Designing a nanobody against a lactoylglutathione lyase-like lyase

The target is a lactoylglutathione lyase-like lyase, or possibly one domain of it: MAIAFNHTIVAAADREESARFFTEIFGLPPAKEFGPFLAVEVSNGVSLDFATARNADFPPQHYAFLVSEDDFDAIYGRIRERGLQHWADPRGRHSGEINHNDGGRGVYFQDPGGHYLEILTRPYGSGGDAQA

The starting nanobody, numbered sequentially along its chain as the target is: DVQLVESGGGLVHPGGSLRLSCAASGRTSSIKNVGWFRQAPGKDREFVAAIYWKGGSTYYADSVQGRFTISRDNDKNSVYLQMNSLKPEDTAVYYCAALASVLVGGRREHYVYWGRGTQVTVSS

Predicted complex (target, then binder):
Amino acid sequence: MAIAFNHTIVAAADREESARFFTEIFGLPPAKEFGPFLAVEVSNGVSLDFATARNADFPPQHYAFLVSEDDFDAIYGRIRERGLQHWADPRGRHSGEINHNDGGRGVYFQDPGGHYLEILTRPYGSGGDAQA
Amino acid sequence: DVQLVESGGGLVHPGGSLRLSCAASGRTSSIKNVGWFRQAPGKDREFVAAIYWKGGSTYYADSVQGRFTISRDNDKNSVYLQMNSLKPEDTAVYYCAALASVLVGGRREHYVYWGRGTQVTVSS
Repeated sequence: MAIAFNHTIVAAADREESARFFTEIFGLPPAKEFGPFLAVEVSNGVSLDFATARNADFPPQHYAFLVSEDDFDAIYGRIRERGLQHWADPRGRHSGEINHNDGGRGVYFQDPGGHYLEILTRPYGSGGDAQA
Repeated sequence: DVQLVESGGGLVHPGGSLRLSCAASGRTSSIKNVGWFRQAPGKDREFVAAIYWKGGSTYYADSVQGRFTISRDNDKNSVYLQMNSLKPEDTAVYYCAALASVLVGGRREHYVYWGRGTQVTVSS
């Protein structure tokens, strides 16, 4: 089977603000402008194409990123340094906490467009000890 | 190592039509988007139209929406800009550009390749 996710358009109220937020939090190179898009590549070659929405009332989406333990430390460090609100769960019940699901770590936060971003160090359902 | 060659520019009366072509060669498998940009004398280069290389979704600047159509030929590694209802304000050098995904030092990054441009003049 050779199906790979290649890219998606990420709606933004202001594409500059959203792309800069993403690259600064994730520690990635600045976005590359091409017409309506500010394009950001993540490490497996998938592109996030940030575009200012014609209609500011776009529905929030959920984007989750599998990261290494070291990258989690760096990203979470920047989340805390900036005082960003974050949660251990998608329902927002554990504000200011991270989770240890599947024996790894995970955390949720929002981008400027209102999308829910998540970083996690182990895939969902991969097992392991979540009792930290 | 993506090369882009534009053709089809020229002089046309207001209300007329032109079709620009952009032929891509080299590492075309790395291309994600192809687009047209234009630069009028004394102005900054501006976006005109773009197409995703494989999927074919299209995007247009407001100033050309409904008058210009970007398309690609599946077999020829080529992108076209059909320009209808041309106005003097469309006078510019038109550039083909490609956004590609390249590996630089083991990291994937975006890079933009540009053609040399083709002149379009809309004049009585």

All structures and binding effects here are model predictions, not experimental findings.

Suppose we are deciding whether to order the binder with A98D in CDR3. Would it bind better or worse than the incumbent, which for now is the starting design? Far worse, by prediction. The original alanine only grazes target F34, and with aspartate the model cannot place the binder confidently. A charge beside an aromatic ring, where water may be scarce, is a plausible cost.

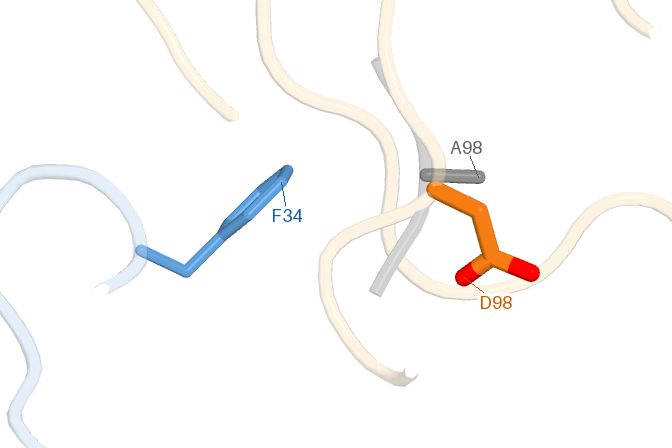
A98D is laid onto the earlier design's pose near target F34, with the old side chain gray, the new one orange and the target's residues blue. Here and below, any dashes link polar atoms that lie close in one sampled model; the description keeps to bonds found in a majority of the models.

Up, down or flat: where does binding go with A97V and A98M together in CDR3? Down, steeply, in the prediction. Binder A97 rests against target F34 and A98 brushes it, but the variant has no reliable pose. Both replacements are hydrophobic and larger, so crowding is a reasonable guess, though either could be responsible.

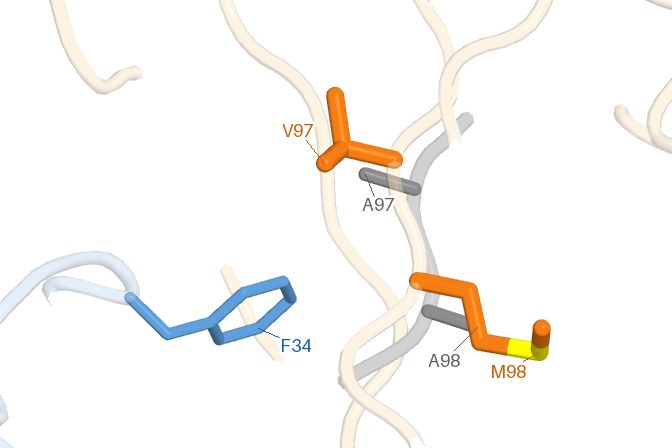
A97V and A98M are shown with target F34.

Is N33T, in CDR1, a gain-of-affinity replacement? No, it greatly reduces predicted affinity. The asparagine lies against target F34, and with threonine no dependable arrangement emerges. Threonine branches close to the backbone and has less reach, which may suit the space beside that ring poorly.

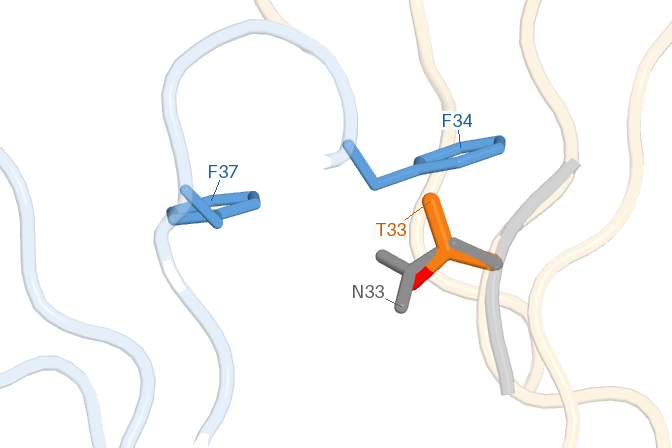
N33T is laid onto the earlier design's pose near target F34 and F37.

If the binder carried G35N in CDR1 and Y59R in CDR2, would it lose its grip? Yes, its modelled grip loosens drastically. Binder G35 is at the edge of contact with target F34, while binder Y59 leans on target P36 and F37. The variant cannot be placed with confidence. Filling a glycine's space and swapping an aromatic ring for a charge could each do harm, and this round cannot separate them.

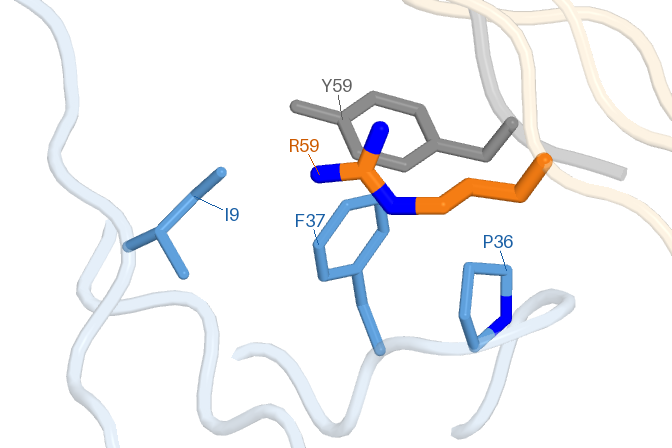
Y59R is shown with target I9, P36 and F37.

Would Y52R with K54N, both in CDR2, be a step backward? No, the prediction is a step forward. Binder Y52 lies against target H7 and F37 and donates a hydrogen bond to target D49. Arginine keeps the F37 contact and forms a salt bridge with D49, a natural pairing of opposite charges. Binder K32 also gains a hydrogen bond to the backbone of target G45. Position 54 has no lasting contact before or after, so arginine is the likelier contributor, though it is not tested alone. Both replacements are carried forward.

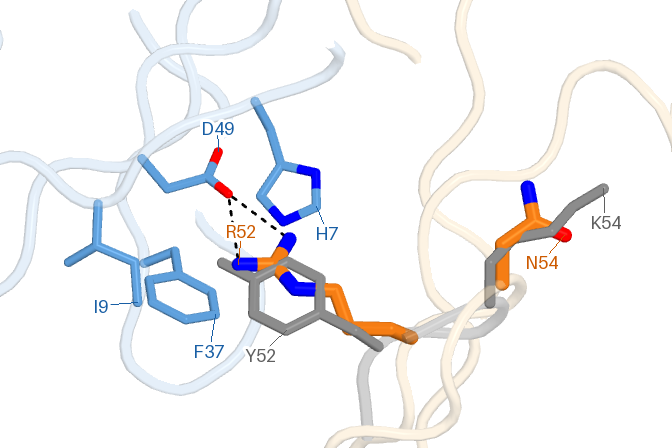
Y52R and K54N are shown with target H7, I9, F37 and D49.

What does V34T, in CDR1, do to affinity? It lowers the computed affinity sharply. Valine and threonine both just skim target F34. Elsewhere, binder R52 leaves target F37 and binder H110 loses a hydrogen bond it now has with target S47, while binder F37, Y59 and L99 pick up contacts with target G35, I9 and K32, respectively. These shifts do not clearly explain so large a drop. Perhaps the valine supports the binder's own fold, where a hydroxyl would be unwelcome.

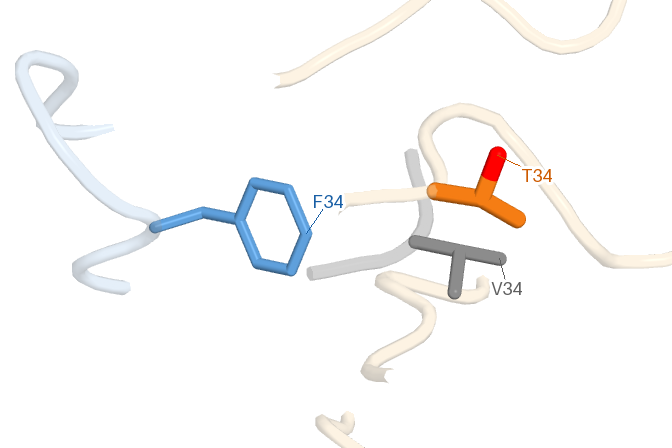
V34T is shown with target F34.

Say we order G35I, in the binder's CDR1: does it bind better or worse than the incumbent? It is expected to bind much worse. Glycine hardly reaches target F34, and isoleucine leaves the model without a trustworthy pose. Both this bulky hydrophobic residue and the earlier polar asparagine appear in designs that fare badly, which suggests there is little room for a side chain.

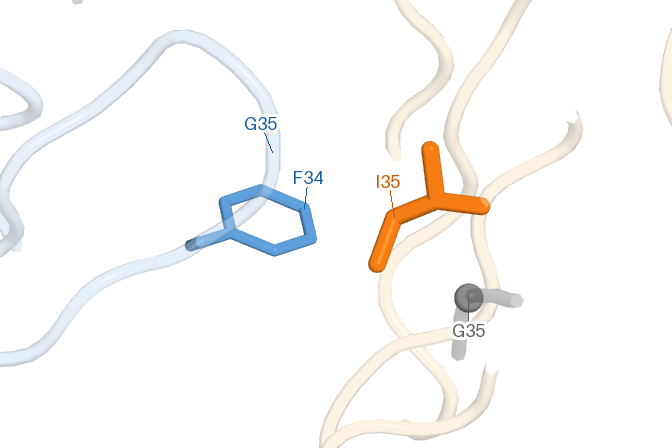
The binder's G35I is shown with target F34 and G35.

Does binding go up, go down or stay flat after Y59S in CDR2? Predicted binding goes far down. The tyrosine covers target P36 and F37, whereas the serine variant has no convincing placement. Serine keeps a hydroxyl but gives up the ring, so the broad surface that fits against proline and phenylalanine is probably what matters.

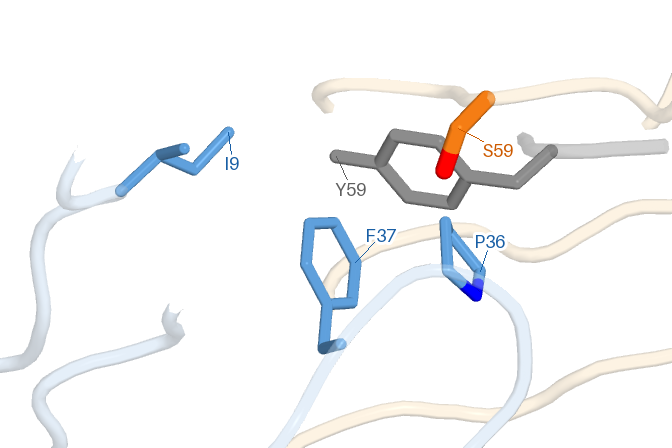
Y59S is shown with target I9, P36 and F37.

Does the binder gain affinity from R52F in CDR2 combined with V112D in CDR3? No, it suffers a large predicted loss, and its pose becomes uncertain. Phenylalanine cannot reproduce the arginine's salt bridge with target D49, and aspartate puts a charge where valine touches target F34. Both look like chemical mismatches, but their shares of the loss are unknown.

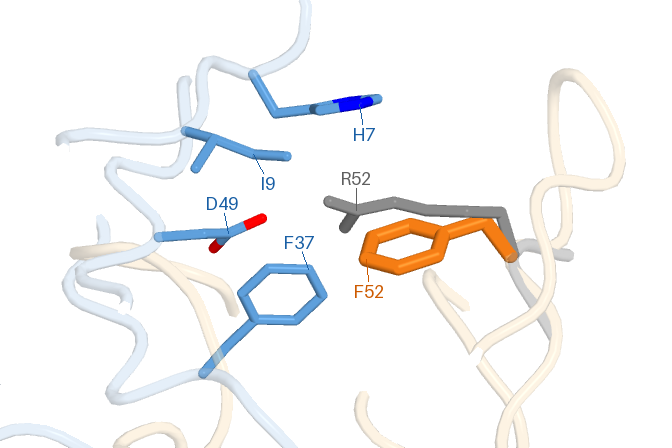
R52F is laid onto the earlier design's pose near target H7, I9, F37 and D49.

Would H110L, in CDR3, loosen the binder's hold? No, the modelled hold tightens. Histidine sits against target K32, A39, V40 and E41 and forms a hydrogen bond with target S47. Leucine gives up that bond but keeps the rest, and binder L99 and V112 now touch target K32 as well. This stretch of strand seems to favor a well-fitted nonpolar side chain, since even lysine and glutamate offer carbon stems to lean on. L110 joins the incumbent.

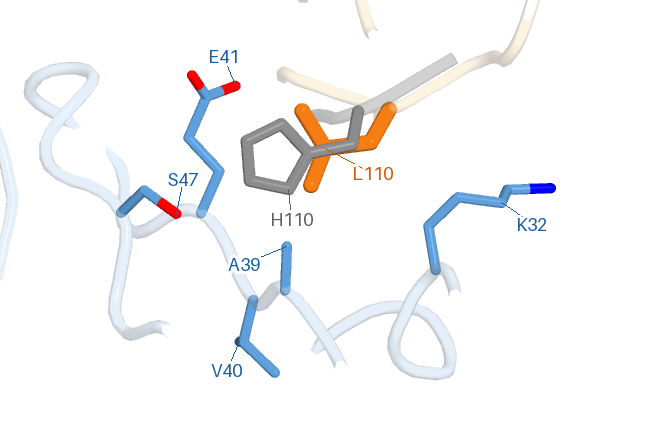
H110L is shown with target K32, A39, V40, E41 and S47.

Is the pairing of N33M in CDR1 and V112I in CDR3 a step backward? No, predicted binding moves forward. Asparagine at binder position 33 touches only target F34, while methionine reaches target F37 too. Isoleucine at 112 stays on F34, although this position and binder L99 both lose touch with target K32. A long, flexible, nonpolar chain plausibly fits between the aromatic rings in a way the short threonine could not. The credit cannot be divided, and both replacements are kept.

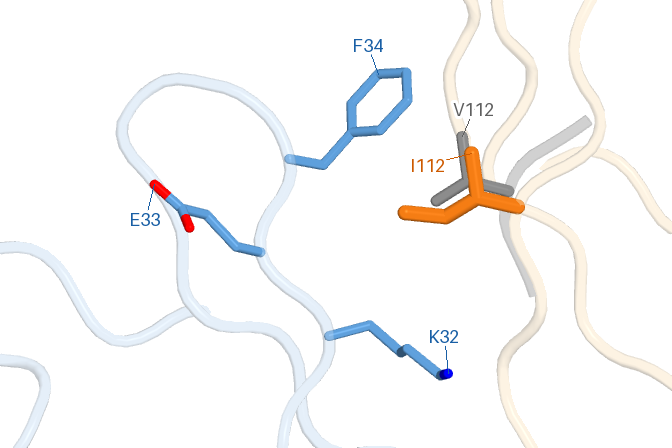
V112I is shown with target K32, E33 and F34.

What happens to affinity with R52K in CDR2 and R107N in CDR3? It falls, according to the model. In the incumbent, binder R52 now rests on target H7 and forms a hydrogen bond with it, besides bridging to target D49. Lysine keeps the salt bridge and touches H7 and target F37, but lacks that hydrogen bond. Asparagine at 107 loses the arginine's hydrogen bond to the backbone of target G27. Either loss could matter, so retaining the salt bridge does not by itself protect the design.

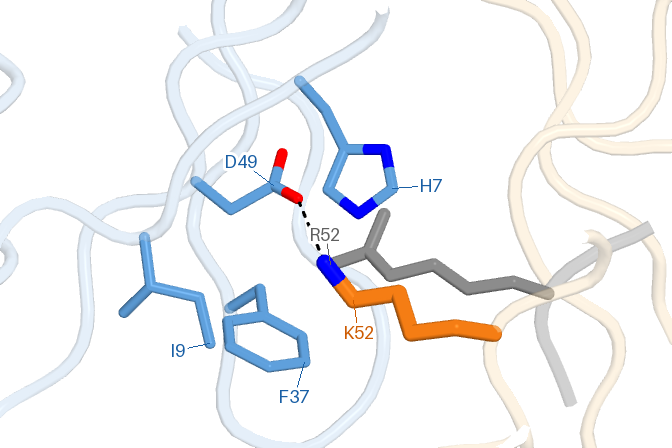
R52K is shown with target H7, I9, F37 and D49.

Should we expect better or worse binding if we order R52F with G56S, both in CDR2? Worse, the model says. Phenylalanine settles against target H7 and F37 but makes neither the H7 hydrogen bond nor the salt bridge to target D49. Binder position 56 stays clear of steady contact. The missing polar interactions are the likelier cause, although replacing a glycine can also strain a loop.

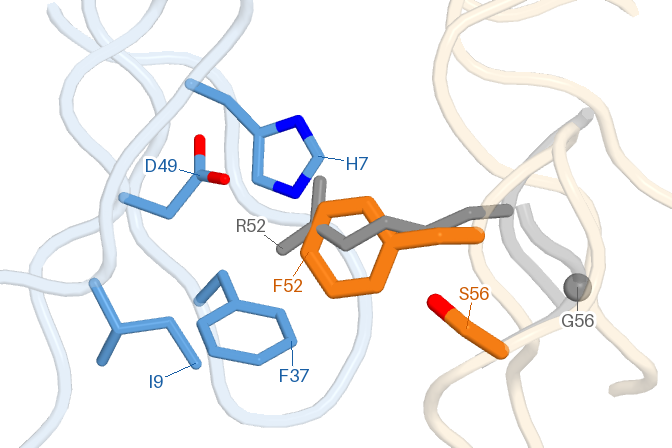
R52F and G56S are shown with target H7, I9, F37 and D49.

Up, down or flat for R52V in CDR2 together with A97I in CDR3? Down by a wide margin, as computed. Valine still touches target H7, but the arginine's hydrogen bond and salt bridge are gone. Isoleucine meets target F34 as alanine does, while the binder's framework F37 loses that ring. New contacts from binder K32 to the backbone of target N6 and from binder Y59 to target I9 evidently do not compensate. Lost charge pairing and crowding near F34 may both contribute.

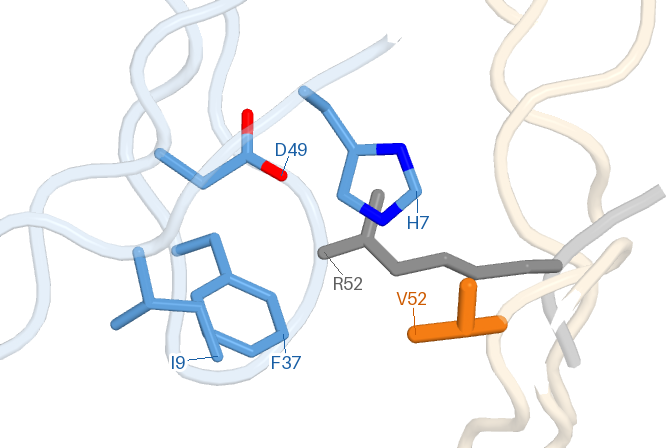
R52V is shown with target H7, I9, F37 and D49.

Do R108Y and L110I, both in CDR3, add affinity? No, predicted affinity declines. Tyrosine keeps the arginine's contacts with target E41 and G45 and adds target N44. Isoleucine touches the same residues as leucine, and binder K32 gains a hydrogen bond to the backbone of target N6. The contacts alone do not explain the decline. Removing a positive charge near E41, or changing the branching at 110, might.

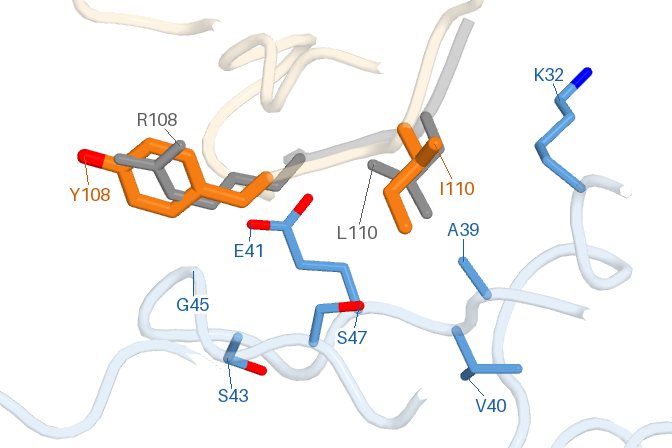
R108Y and L110I are shown with target K32, A39, V40, E41, S43, G45 and S47.

With Y59W in CDR2 and S101K in CDR3, would the binder's grip slip? Yes, it is predicted to slip badly. Tryptophan keeps target P36 and F37 and adds target I9. Lysine trades the serine's hydrogen bond to target E41 for a salt bridge, and also bonds to the backbone of target G45. However, binder K32 loses its own bond to G45 and its contact with target S47, and binder R108 comes away from E41. The new lysine may be displacing its positively charged neighbors, though the larger ring at 59 could also be at fault.

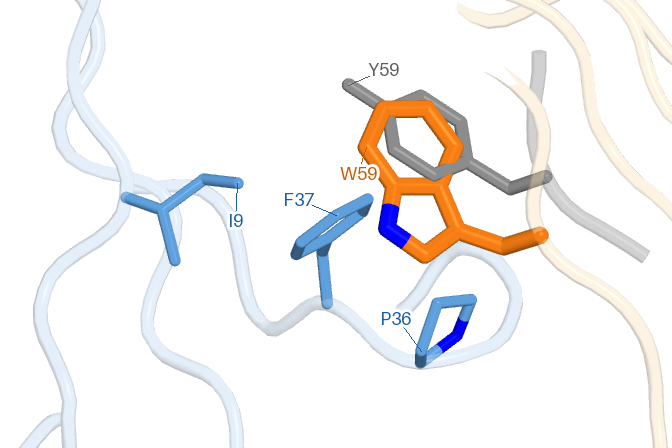
Y59W is shown with target I9, P36 and F37.

The best design overall carries N33M, Y52R, K54N, H110L and V112I. It is predicted to bind far better than the start, with a confidently modelled interface: DVQLVESGGGLVHPGGSLRLSCAASGRTSSIKMVGWFRQAPGKDREFVAAIRWNGGSTYYADSVQGRFTISRDNDKNSVYLQMNSLKPEDTAVYYCAALASVLVGGRRELYIYWGRGTQVTVSS

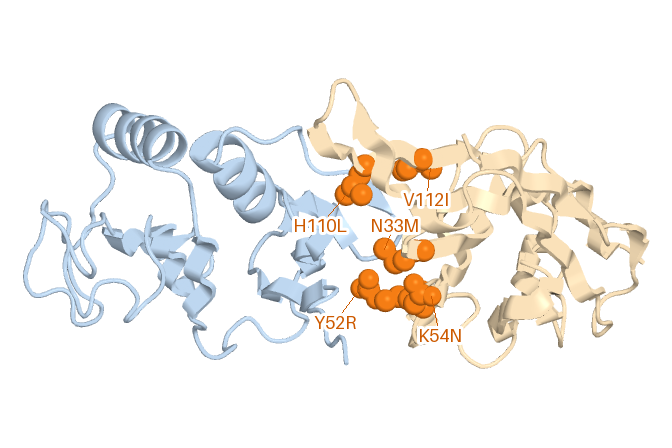
The whole final complex is shown with the target pale blue, the binder pale orange and the side chains that differ from the start as orange spheres.

What, then, does this target want? The predictions favor a close, nonpolar fit around target F34, supplied by binder M33, F37, A97, L99 and I112, with M33 extending to target F37. They favor aromatic cover for the neighboring loop, with binder F47 on target G35 and P36 and binder Y59 on target P36 and F37. Leucine suits binder position 110, against target K32 and A39 through E41.

At the polar sites, the predictions favor arginine at binder position 52, which engages both target D49 and H7, although every replacement there came with a second change. Target E41 is already served by a salt bridge from binder K32, a hydrogen bond from the small S101 and contact with R108, while binder K32 and R107 bond to the target backbone at G45 and G27.

The clearest things to avoid, each tested alone, are threonine at binder positions 33 or 34, isoleucine at 35, serine at 59 and aspartate at 98. Paired replacements also caution against enlarging A97 or A98, putting a charge at 112, giving up R52 or crowding another lysine beside target E41. Throughout, the predictions favor side chains that fit their neighbors over those that merely add contacts.